# Side-chain requirements of a helical minibinder against an extradiol dioxygenase

The surface covered by the binder consisted mainly of one face of a target helix, bordered by a short stretch of another helix and by neighbouring strand and loop residues. It belonged to an extradiol dioxygenase from the Terrabacteria group, and the sequence used may represent a single domain.

Target sequence: MLRHIGVNVRDLVRAKSYYDEFMPFLGYELHISAADQFAYRPISDEHGSSFFFYPSLEEATYSRHQPGLQHLAFMVDSRYEVHKIHAKAEALGSEIIHPPRLFPEYRPYYYATFWLDPEGFMLEVLCLREETNG

The binder, 63 residues long, met this surface with two helices.

Starting design: GAEERRLARGWNAALLVIARFRRLERESGAPDGGLSPEDKSVFREAQREAVKHRRLYRAVRAQ

Predicted complex (target, then binder):
Amino acid sequence: MLRHIGVNVRDLVRAKSYYDEFMPFLGYELHISAADQFAYRPISDEHGSSFFFYPSLEEATYSRHQPGLQHLAFMVDSRYEVHKIHAKAEALGSEIIHPPRLFPEYRPYYYATFWLDPEGFMLEVLCLREETNG
Amino acid sequence: GAEERRLARGWNAALLVIARFRRLERESGAPDGGLSPEDKSVFREAQREAVKHRRLYRAVRAQ
Repeated sequence: MLRHIGVNVRDLVRAKSYYDEFMPFLGYELHISAADQFAYRPISDEHGSSFFFYPSLEEATYSRHQPGLQHLAFMVDSRYEVHKIHAKAEALGSEIIHPPRLFPEYRPYYYATFWLDPEGFMLEVLCLREETNG
Repeated sequence: GAEERRLARGWNAALLVIARFRRLERESGAPDGGLSPEDKSVFREAQREAVKHRRLYRAVRAQ
């Protein structure tokens, strides 16, 4: 199981303002807020993975099209929760790669949206739940 | 406090989802609004969530 993921950003203050707006909807709380880092941890799972942000030590532009970490995906419990994240990402001015829809080519009931953070890092939120339990 | 802010965030998020579905209905041109049954289900859930969060938010502020 993953313990932590660390991400470099060019502007720590701007990144925190961006991620603070939707991380609570993903079940995360701010754990660390300091001059040289901030981090989120899962609210209900003390053994879950934490998400850390640091200022970049080099002047470089991230590209999701180069070798390396291409995106991160978060799971939520319903299609409504997927739409909440999408609406918040859109309101923050994010580039939307895919508005909420089914991706049956991945697996049944895979409902997701994809967008970019300010660095161009791709984020995904998905739900695997069948919409009707009938 | 923290509860008030949480409720306000939930209310705002629900309103954003509603606004998007109303926009999609306007743009569709279809007589039934162009939403699938699944999209209509999410739209109704957003409407219920907006009412719930508004009520709870107002109750917390009245204390």

All structures and binding effects described here were predicted by computation, and none was measured.

On the binder's first helix, Arg9 lay against target Pro24 and Phe25, Ala13 against target Phe25 and Lys84, and Leu16 against target Ala87 and Ala91. Val17 met target Tyr80, His83 and Lys84, Arg20 and Phe21 touched target His86 and His83 respectively, and Arg23 formed a salt bridge with target Glu90. On the second helix, Val42, Glu45, Ala46 and Glu49 gathered around target Tyr80, with Val42 also reaching target His83.

Each mutant was made from the best binder so far, termed the incumbent, and compared with it. Residues belong to the binder unless marked as the target's.

## Around target Tyr80 and Arg79

The mutant p.Val17Tyr/p.Glu45Val ranked far lower than the starting design. No reliable bound arrangement was predicted, so its new contacts were unknown. Val17 had fitted against target Tyr80, His83 and Lys84, where a tyrosine ring may have lacked room, but replacing Glu45 beside target Tyr80 could also have contributed.

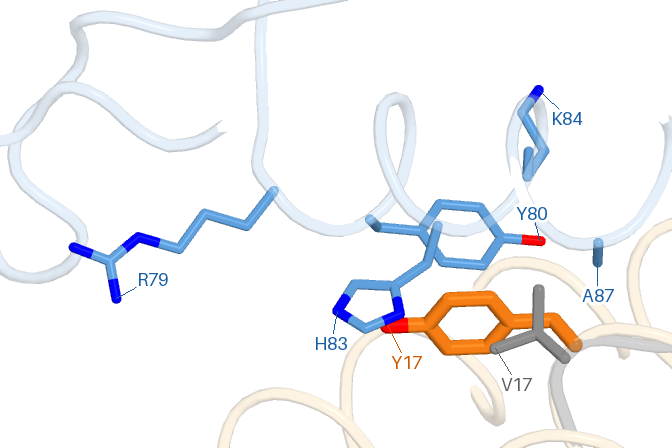
The p.Val17Tyr mutation overlaid on the incumbent's pose near target Tyr80, His83 and Lys84, with the old side chain gray, the new one orange and target residues blue. Each close-up shows one of several predicted models, with close polar atoms joined by dashes; the text counts only contacts that most of the models share.

Computed binding also fell steeply with p.Asn12Tyr/p.Val17Tyr. This binder could not be placed with confidence either. Since Asn12 had only grazed target Lys88, the tyrosine at position 17 was the likelier cause, although it was never tested alone.

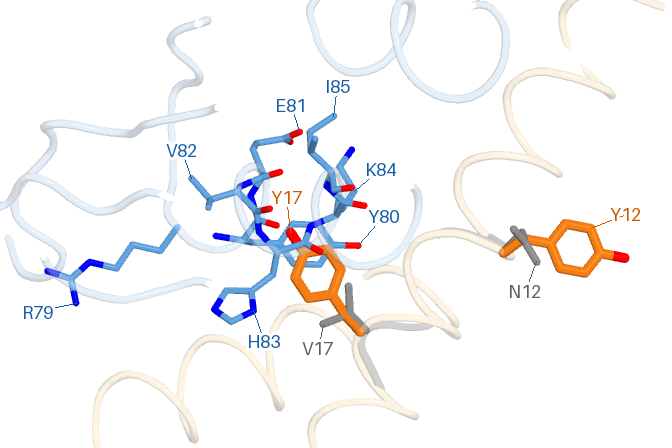
Overlay of p.Asn12Tyr/p.Val17Tyr on the incumbent's pose, beside target residues Arg79 to Ile85.

With p.Ala46Gly, the modelled interaction became much weaker. The alanine methyl group had rested on target Tyr80, and no dependable complex emerged without it. Glycine both removes that nonpolar contact and tends to destabilise helices, and either effect could explain the loss.

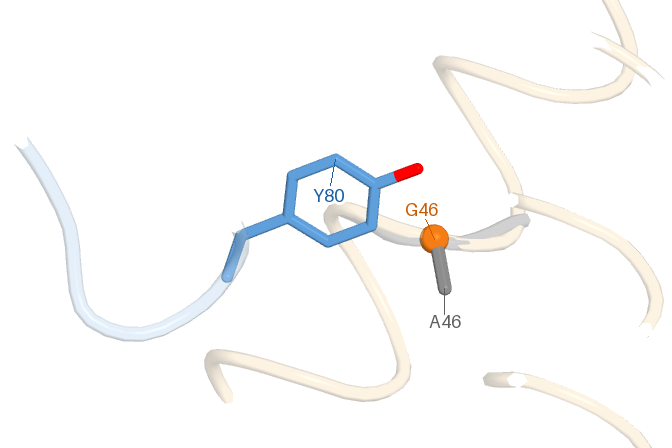
The p.Ala46Gly mutation beside target Tyr80.

The mutant p.Glu38Asn was superior by the score. Whereas glutamate had made only marginal contact with target Arg79, asparagine lay against it and formed hydrogen bonds to target Arg79 and Tyr111. Elsewhere, Glu45 no longer sat close to the like charge of target Glu131. The shorter, neutral amide, able both to donate and to accept hydrogen bonds, apparently suited the site better despite the nearby positive charge. This mutant became the incumbent.

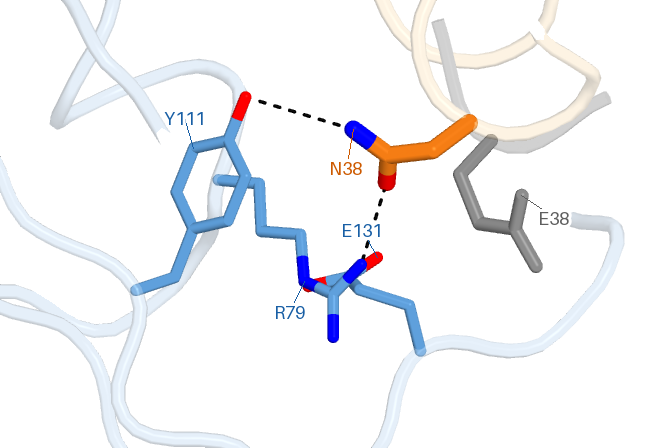
The p.Glu38Asn mutation with target Arg79, Tyr111 and Glu131.

## Along the face of the target helix

For p.Arg20Gln/p.Val42Gln/p.Glu49Tyr, computed binding went down sharply. The original residues had touched target His86, His83 and Tyr80, but their replacements could not be located reliably. A polar glutamine may have been a poor substitute for valine against the rings of target Tyr80 and His83, though the mutations could not be judged separately.

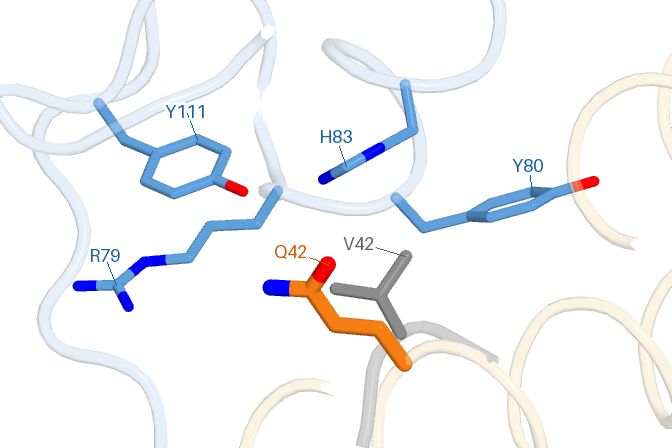
Overlay of p.Val42Gln on the incumbent's pose, with target Arg79, Tyr80, His83 and Tyr111.

The single mutation p.Phe21Val ranked far below the incumbent. Phenylalanine had leaned on target His83, and the valine mutant had no well-defined binding mode. Valine is shorter and less suited to a helix, so it probably failed to replace the ring's packing, whether against the histidine or within the binder.

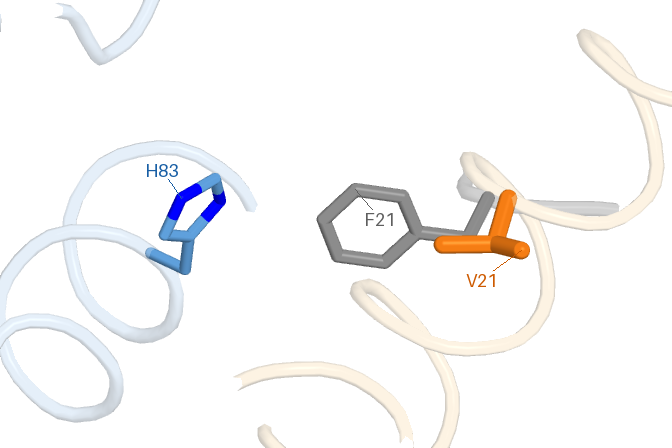
Overlay of p.Phe21Val on the incumbent's pose, beside target His83.

Combining p.Asn38Leu/p.Glu49Val made the modelled interaction much weaker, and left the complex uncertain. A leucine side chain cannot form the hydrogen bonds that Asn38 had made to target Arg79 and Tyr111. That offered one explanation, and the shortening of residue 49, which had contacted target Tyr80, offered another.

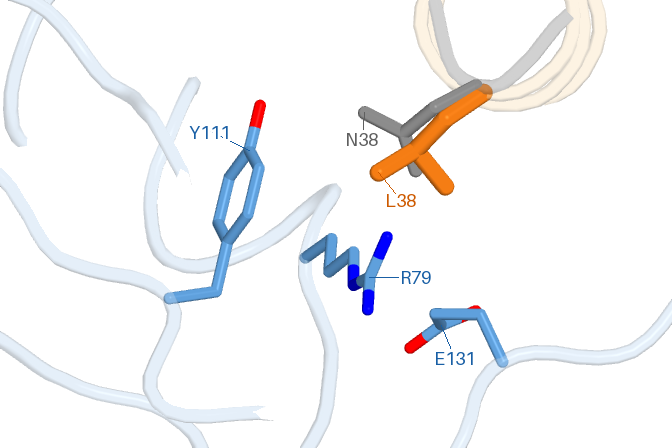
Overlay of p.Asn38Leu on the incumbent's pose, with target Arg79, Tyr111 and Glu131.

By the score, p.Ala13Ser/p.Leu16Pro/p.Ala46Gly was greatly inferior. No trustworthy placement was found. Ala13 had sat against target Phe25 and Lys84, and Leu16 against target Ala87, Lys88 and Ala91. Serine added polarity and proline probably distorted the first helix, but the glycine facing target Tyr80 had already caused a large loss alone, so their effects remained unresolved.

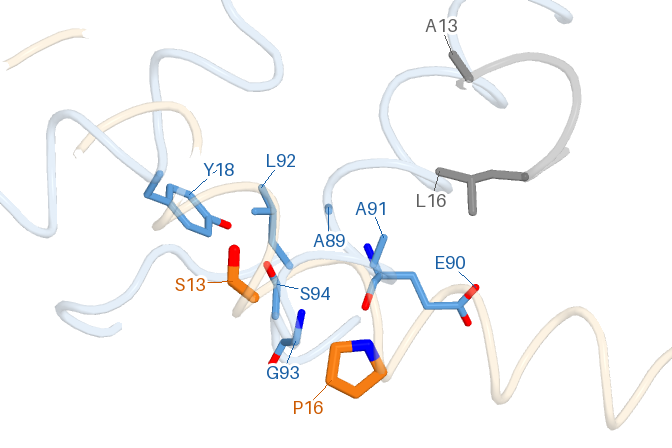
Overlay of p.Ala13Ser/p.Leu16Pro on the incumbent's pose, with target Tyr18 and Ala89 to Ser94.

The mutant p.Leu16Ile/p.Arg20Ser/p.Asn38Asp ranked much lower. Its contacts could not be assigned. Isoleucine changed the shape presented to target Ala87, Lys88 and Ala91, serine was probably too short to reach target His86, and aspartate lacked the donor group of the amide beside target Arg79 and Tyr111. Any of these might have mattered.

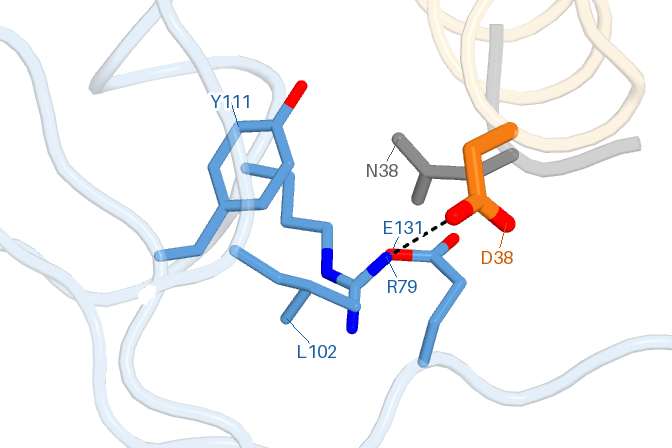
The p.Asn38Asp mutation with target Arg79, Leu102, Tyr111 and Glu131.

Computed binding dropped heavily with p.Asn38Trp/p.Val42His/p.Ala46Trp, and no convincing complex was obtained. Compact residues facing target Arg79, Tyr80 and His83 had all been exchanged for rings. The added bulk plausibly kept the second helix from approaching the target.

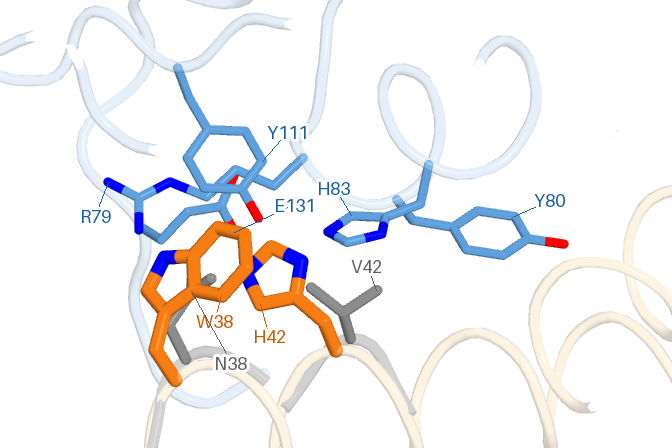
Overlay of p.Asn38Trp/p.Val42His on the incumbent's pose, with target Arg79, Tyr80, His83 and Tyr111.

## Around target His83, His86 and Glu90

The modelled interaction of p.Phe21His/p.Val42Thr/p.Glu45Phe was far weaker than the incumbent's. Its bound geometry was undetermined. Histidine and threonine roughly preserved the shapes that had met target His83 but were more polar, suggesting that shape alone might not suffice. The phenylalanine replacing Glu45 beside target Tyr80 could equally have been responsible.

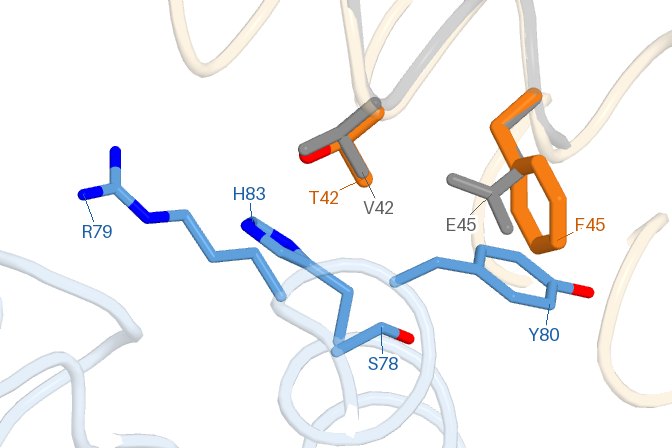
Overlay of p.Val42Thr/p.Glu45Phe on the incumbent's pose, with target Ser78, Arg79, Tyr80 and His83.

With p.Arg20Tyr/p.Val42Leu, computed binding went up greatly. Arg20 had lain against target His86, whereas Tyr20 engaged both target His83 and His86. Leu42 kept valine's contacts with target Tyr80 and His83 and extended to target Arg79. Arg9 also picked up contact with target Pro24, while Asn38 lost its hydrogen bond to target Tyr111. A rigid aromatic ring may have covered the histidines better than a flexible arginine, although neither mutation was tested alone. Both passed into the new incumbent.

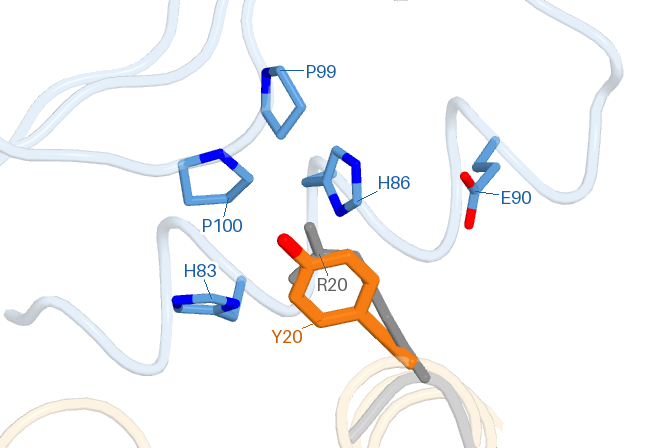
The p.Arg20Tyr mutation with target His83, His86, Glu90, Pro99 and Pro100.

The mutant p.Arg23His/p.Glu49Phe was far inferior by the score and could not be positioned reliably. Histidine, shorter than arginine and mostly neutral, was unlikely to preserve the salt bridge to target Glu90. The accompanying exchange of Glu49 for a ring beside target Tyr80 prevented a firm attribution.

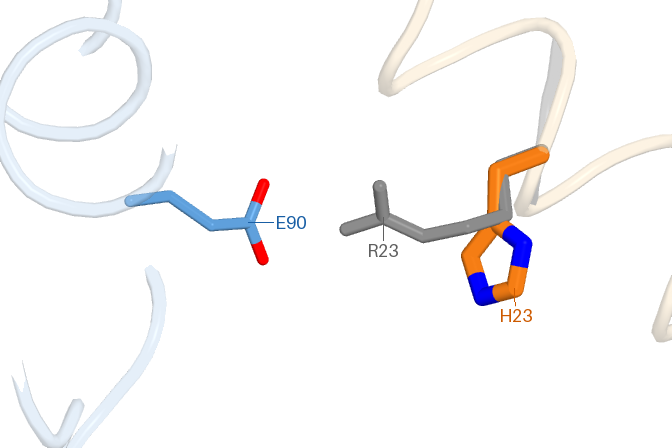
Overlay of p.Arg23His on the incumbent's pose, beside target Glu90.

The pair p.Val17Tyr/p.Glu45Trp ranked far lower, again without a credible bound structure. Both positions had touched target Tyr80, and both were enlarged. Tyr17 had now accompanied a large loss with three different partner mutations, supporting the inference that the space beside target Tyr80, His83 and Lys84 was too tight for it.

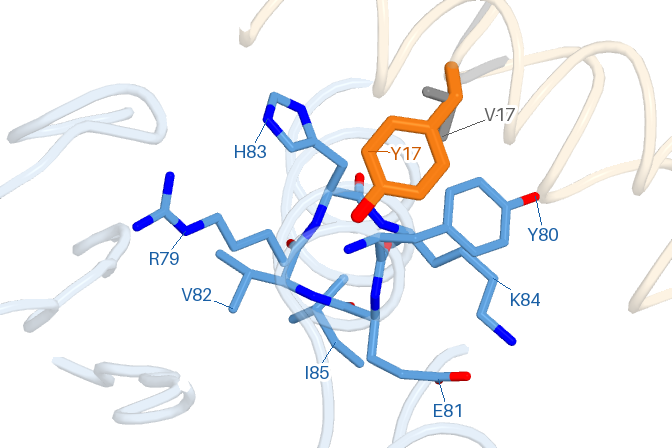
Overlay of p.Val17Tyr on the incumbent's pose, beside target residues Arg79 to Ile85.

## The margins and centre of the interface

The modelled interaction grew stronger with p.Gly10Glu/p.Leu42Val/p.Lys52Gln. Gly10 had made no persistent contact, whereas Glu10 rested on target Phe25 and formed a salt bridge with target Lys84. Restoring Val42 gave up that position's contact with target Arg79 but retained target Tyr80 and His83, and Asn38 recovered its hydrogen bond to target Tyr111. Residue 52 made no steady contact in either form.

Glutamate seemed well matched to its site, offering methylene groups to an aromatic ring and a carboxylate to a lysine, and it also favours helices more than glycine does. The recovered hydrogen bond might nevertheless have shared in the gain. All three mutations were carried forward.

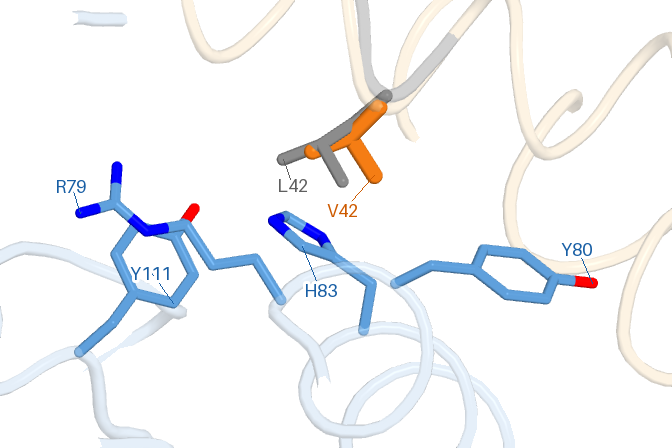
The p.Leu42Val mutation with target Arg79, Tyr80, His83 and Tyr111.

Computed binding went down with p.Pro37Thr/p.Asn38Arg. Pro37 had rested against target Gly134, while threonine only brushed target Asn133 and Gly134. Arg38 touched target Arg79 and Gly134, but lost the asparagine's hydrogen bonds and brought a positive charge close to target Arg79. Repulsion and lost polar contacts were plausible causes, alongside looser packing at position 37.

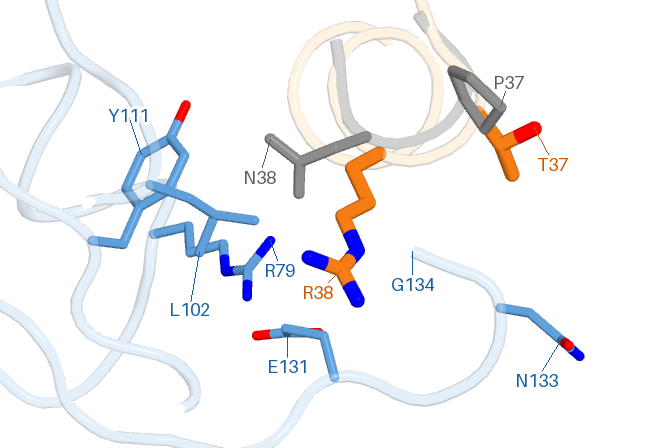
The p.Pro37Thr/p.Asn38Arg mutations with target Arg79, Tyr111, Asn133 and Gly134.

The mutant p.Val17Glu/p.Ala46Leu ranked far beneath the incumbent, and its position on the target was uncertain. Despite the nearby target Lys84, glutamate may have been costly to bury where valine had packed. Leucine may also have crowded target Tyr80, which would fit a preference at position 46 for a side chain that was present but small.

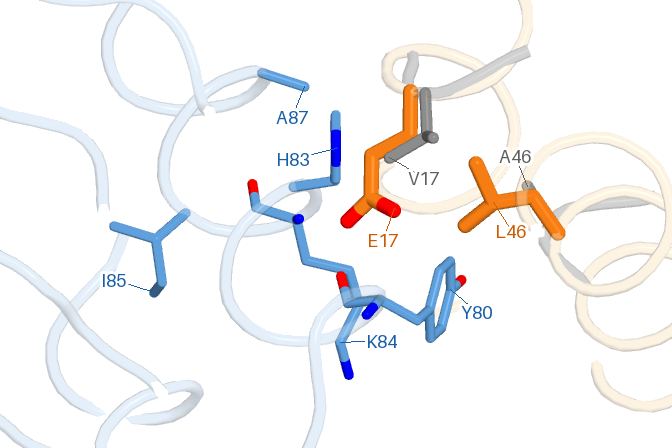
Overlay of p.Val17Glu/p.Ala46Leu on the incumbent's pose, with target Tyr80, His83 and Lys84.

Computed binding was essentially unchanged by p.Asn12Ser. The faint contact between asparagine and target Lys88 disappeared, which suggested that it had contributed little. The incumbent kept Asn12.

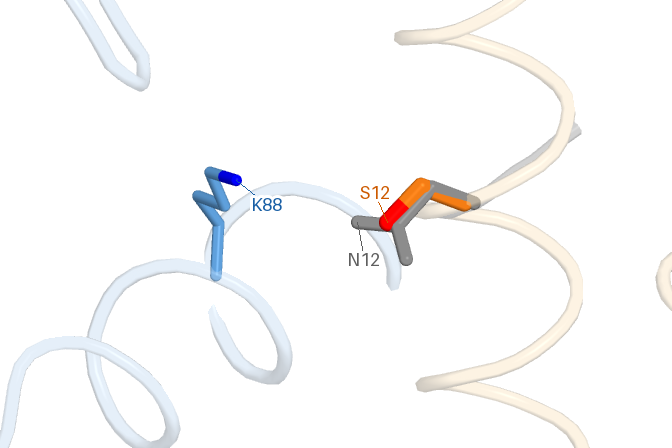
The p.Asn12Ser mutation beside target Lys88.

By the score, p.Tyr20Gln/p.Asn38Gln/p.Val42Leu was far inferior. Gln20 exchanged the ring's packing on target His83 and His86 for hydrogen bonds to target His86 and Glu90 and contact with target Ala87. Gln38 still bonded to target Arg79 but not to target Tyr111. Leu42 again reached target Arg79, and Ala46 lost contact with target Tyr80. Because Leu42 had also appeared in a much improved mutant, the glutamines were the more likely causes, with the new hydrogen bonds apparently failing to offset the contacts lost.

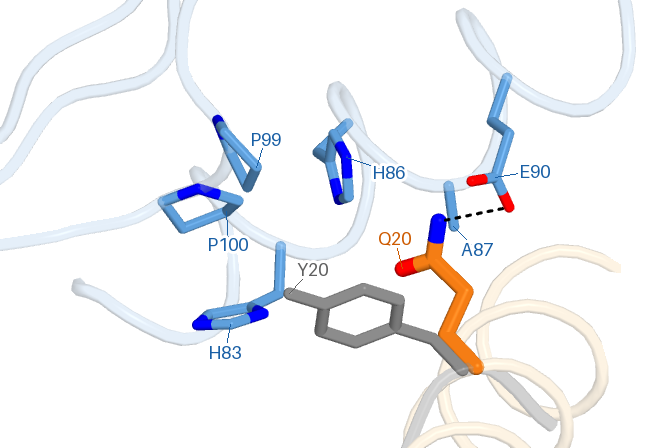
The p.Tyr20Gln mutation with target His83, His86, Ala87 and Glu90.

## The interface as a whole

The best design overall was p.Gly10Glu/p.Arg20Tyr/p.Glu38Asn/p.Lys52Gln. It ranked far higher than the starting design, and its interface was predicted with confidence.

Final design: GAEERRLAREWNAALLVIAYFRRLERESGAPDGGLSPNDKSVFREAQREAVQHRRLYRAVRAQ

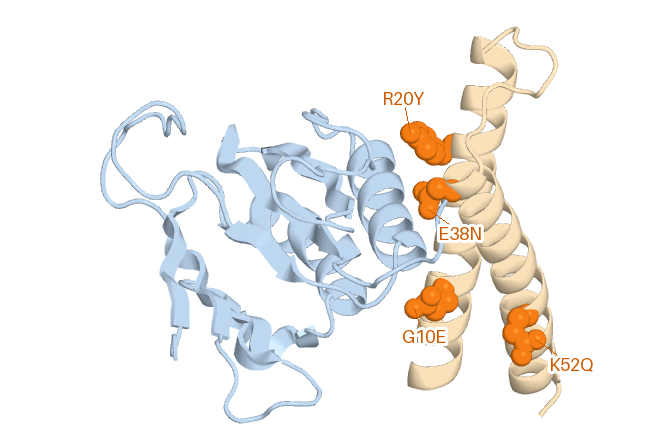
The final complex, with the target pale blue, the binder pale orange and side chains differing from the start shown as orange spheres.

The predictions favoured a closely fitted nonpolar centre around target Tyr80 and His83, with compact valines at binder positions 17 and 42, phenylalanine at 21 and alanine at 46. Single mutations supported the last two choices, and leucine could also be accommodated at 42. Beside this centre, a short neutral amide at 38, bonded to target Arg79 and Tyr111, was the only gain isolated by a single mutation.

Combined mutations pointed to an aromatic residue at 20, spanning target His83 and His86, and a glutamate at 10, meeting target Phe25 and Lys84. The best design also retained the salt bridge from Arg23 to target Glu90 and the packing of Arg9, Ala13, Leu16, Pro37, Glu45 and Glu49, whose individual contributions were not established.

The predictions disfavoured glycine at 46 and valine at 21. Less directly, they argued against bulk or charge at 17, large residues at 46, polar residues at 42, a positive charge facing target Arg79, and proline within the binder's first helix.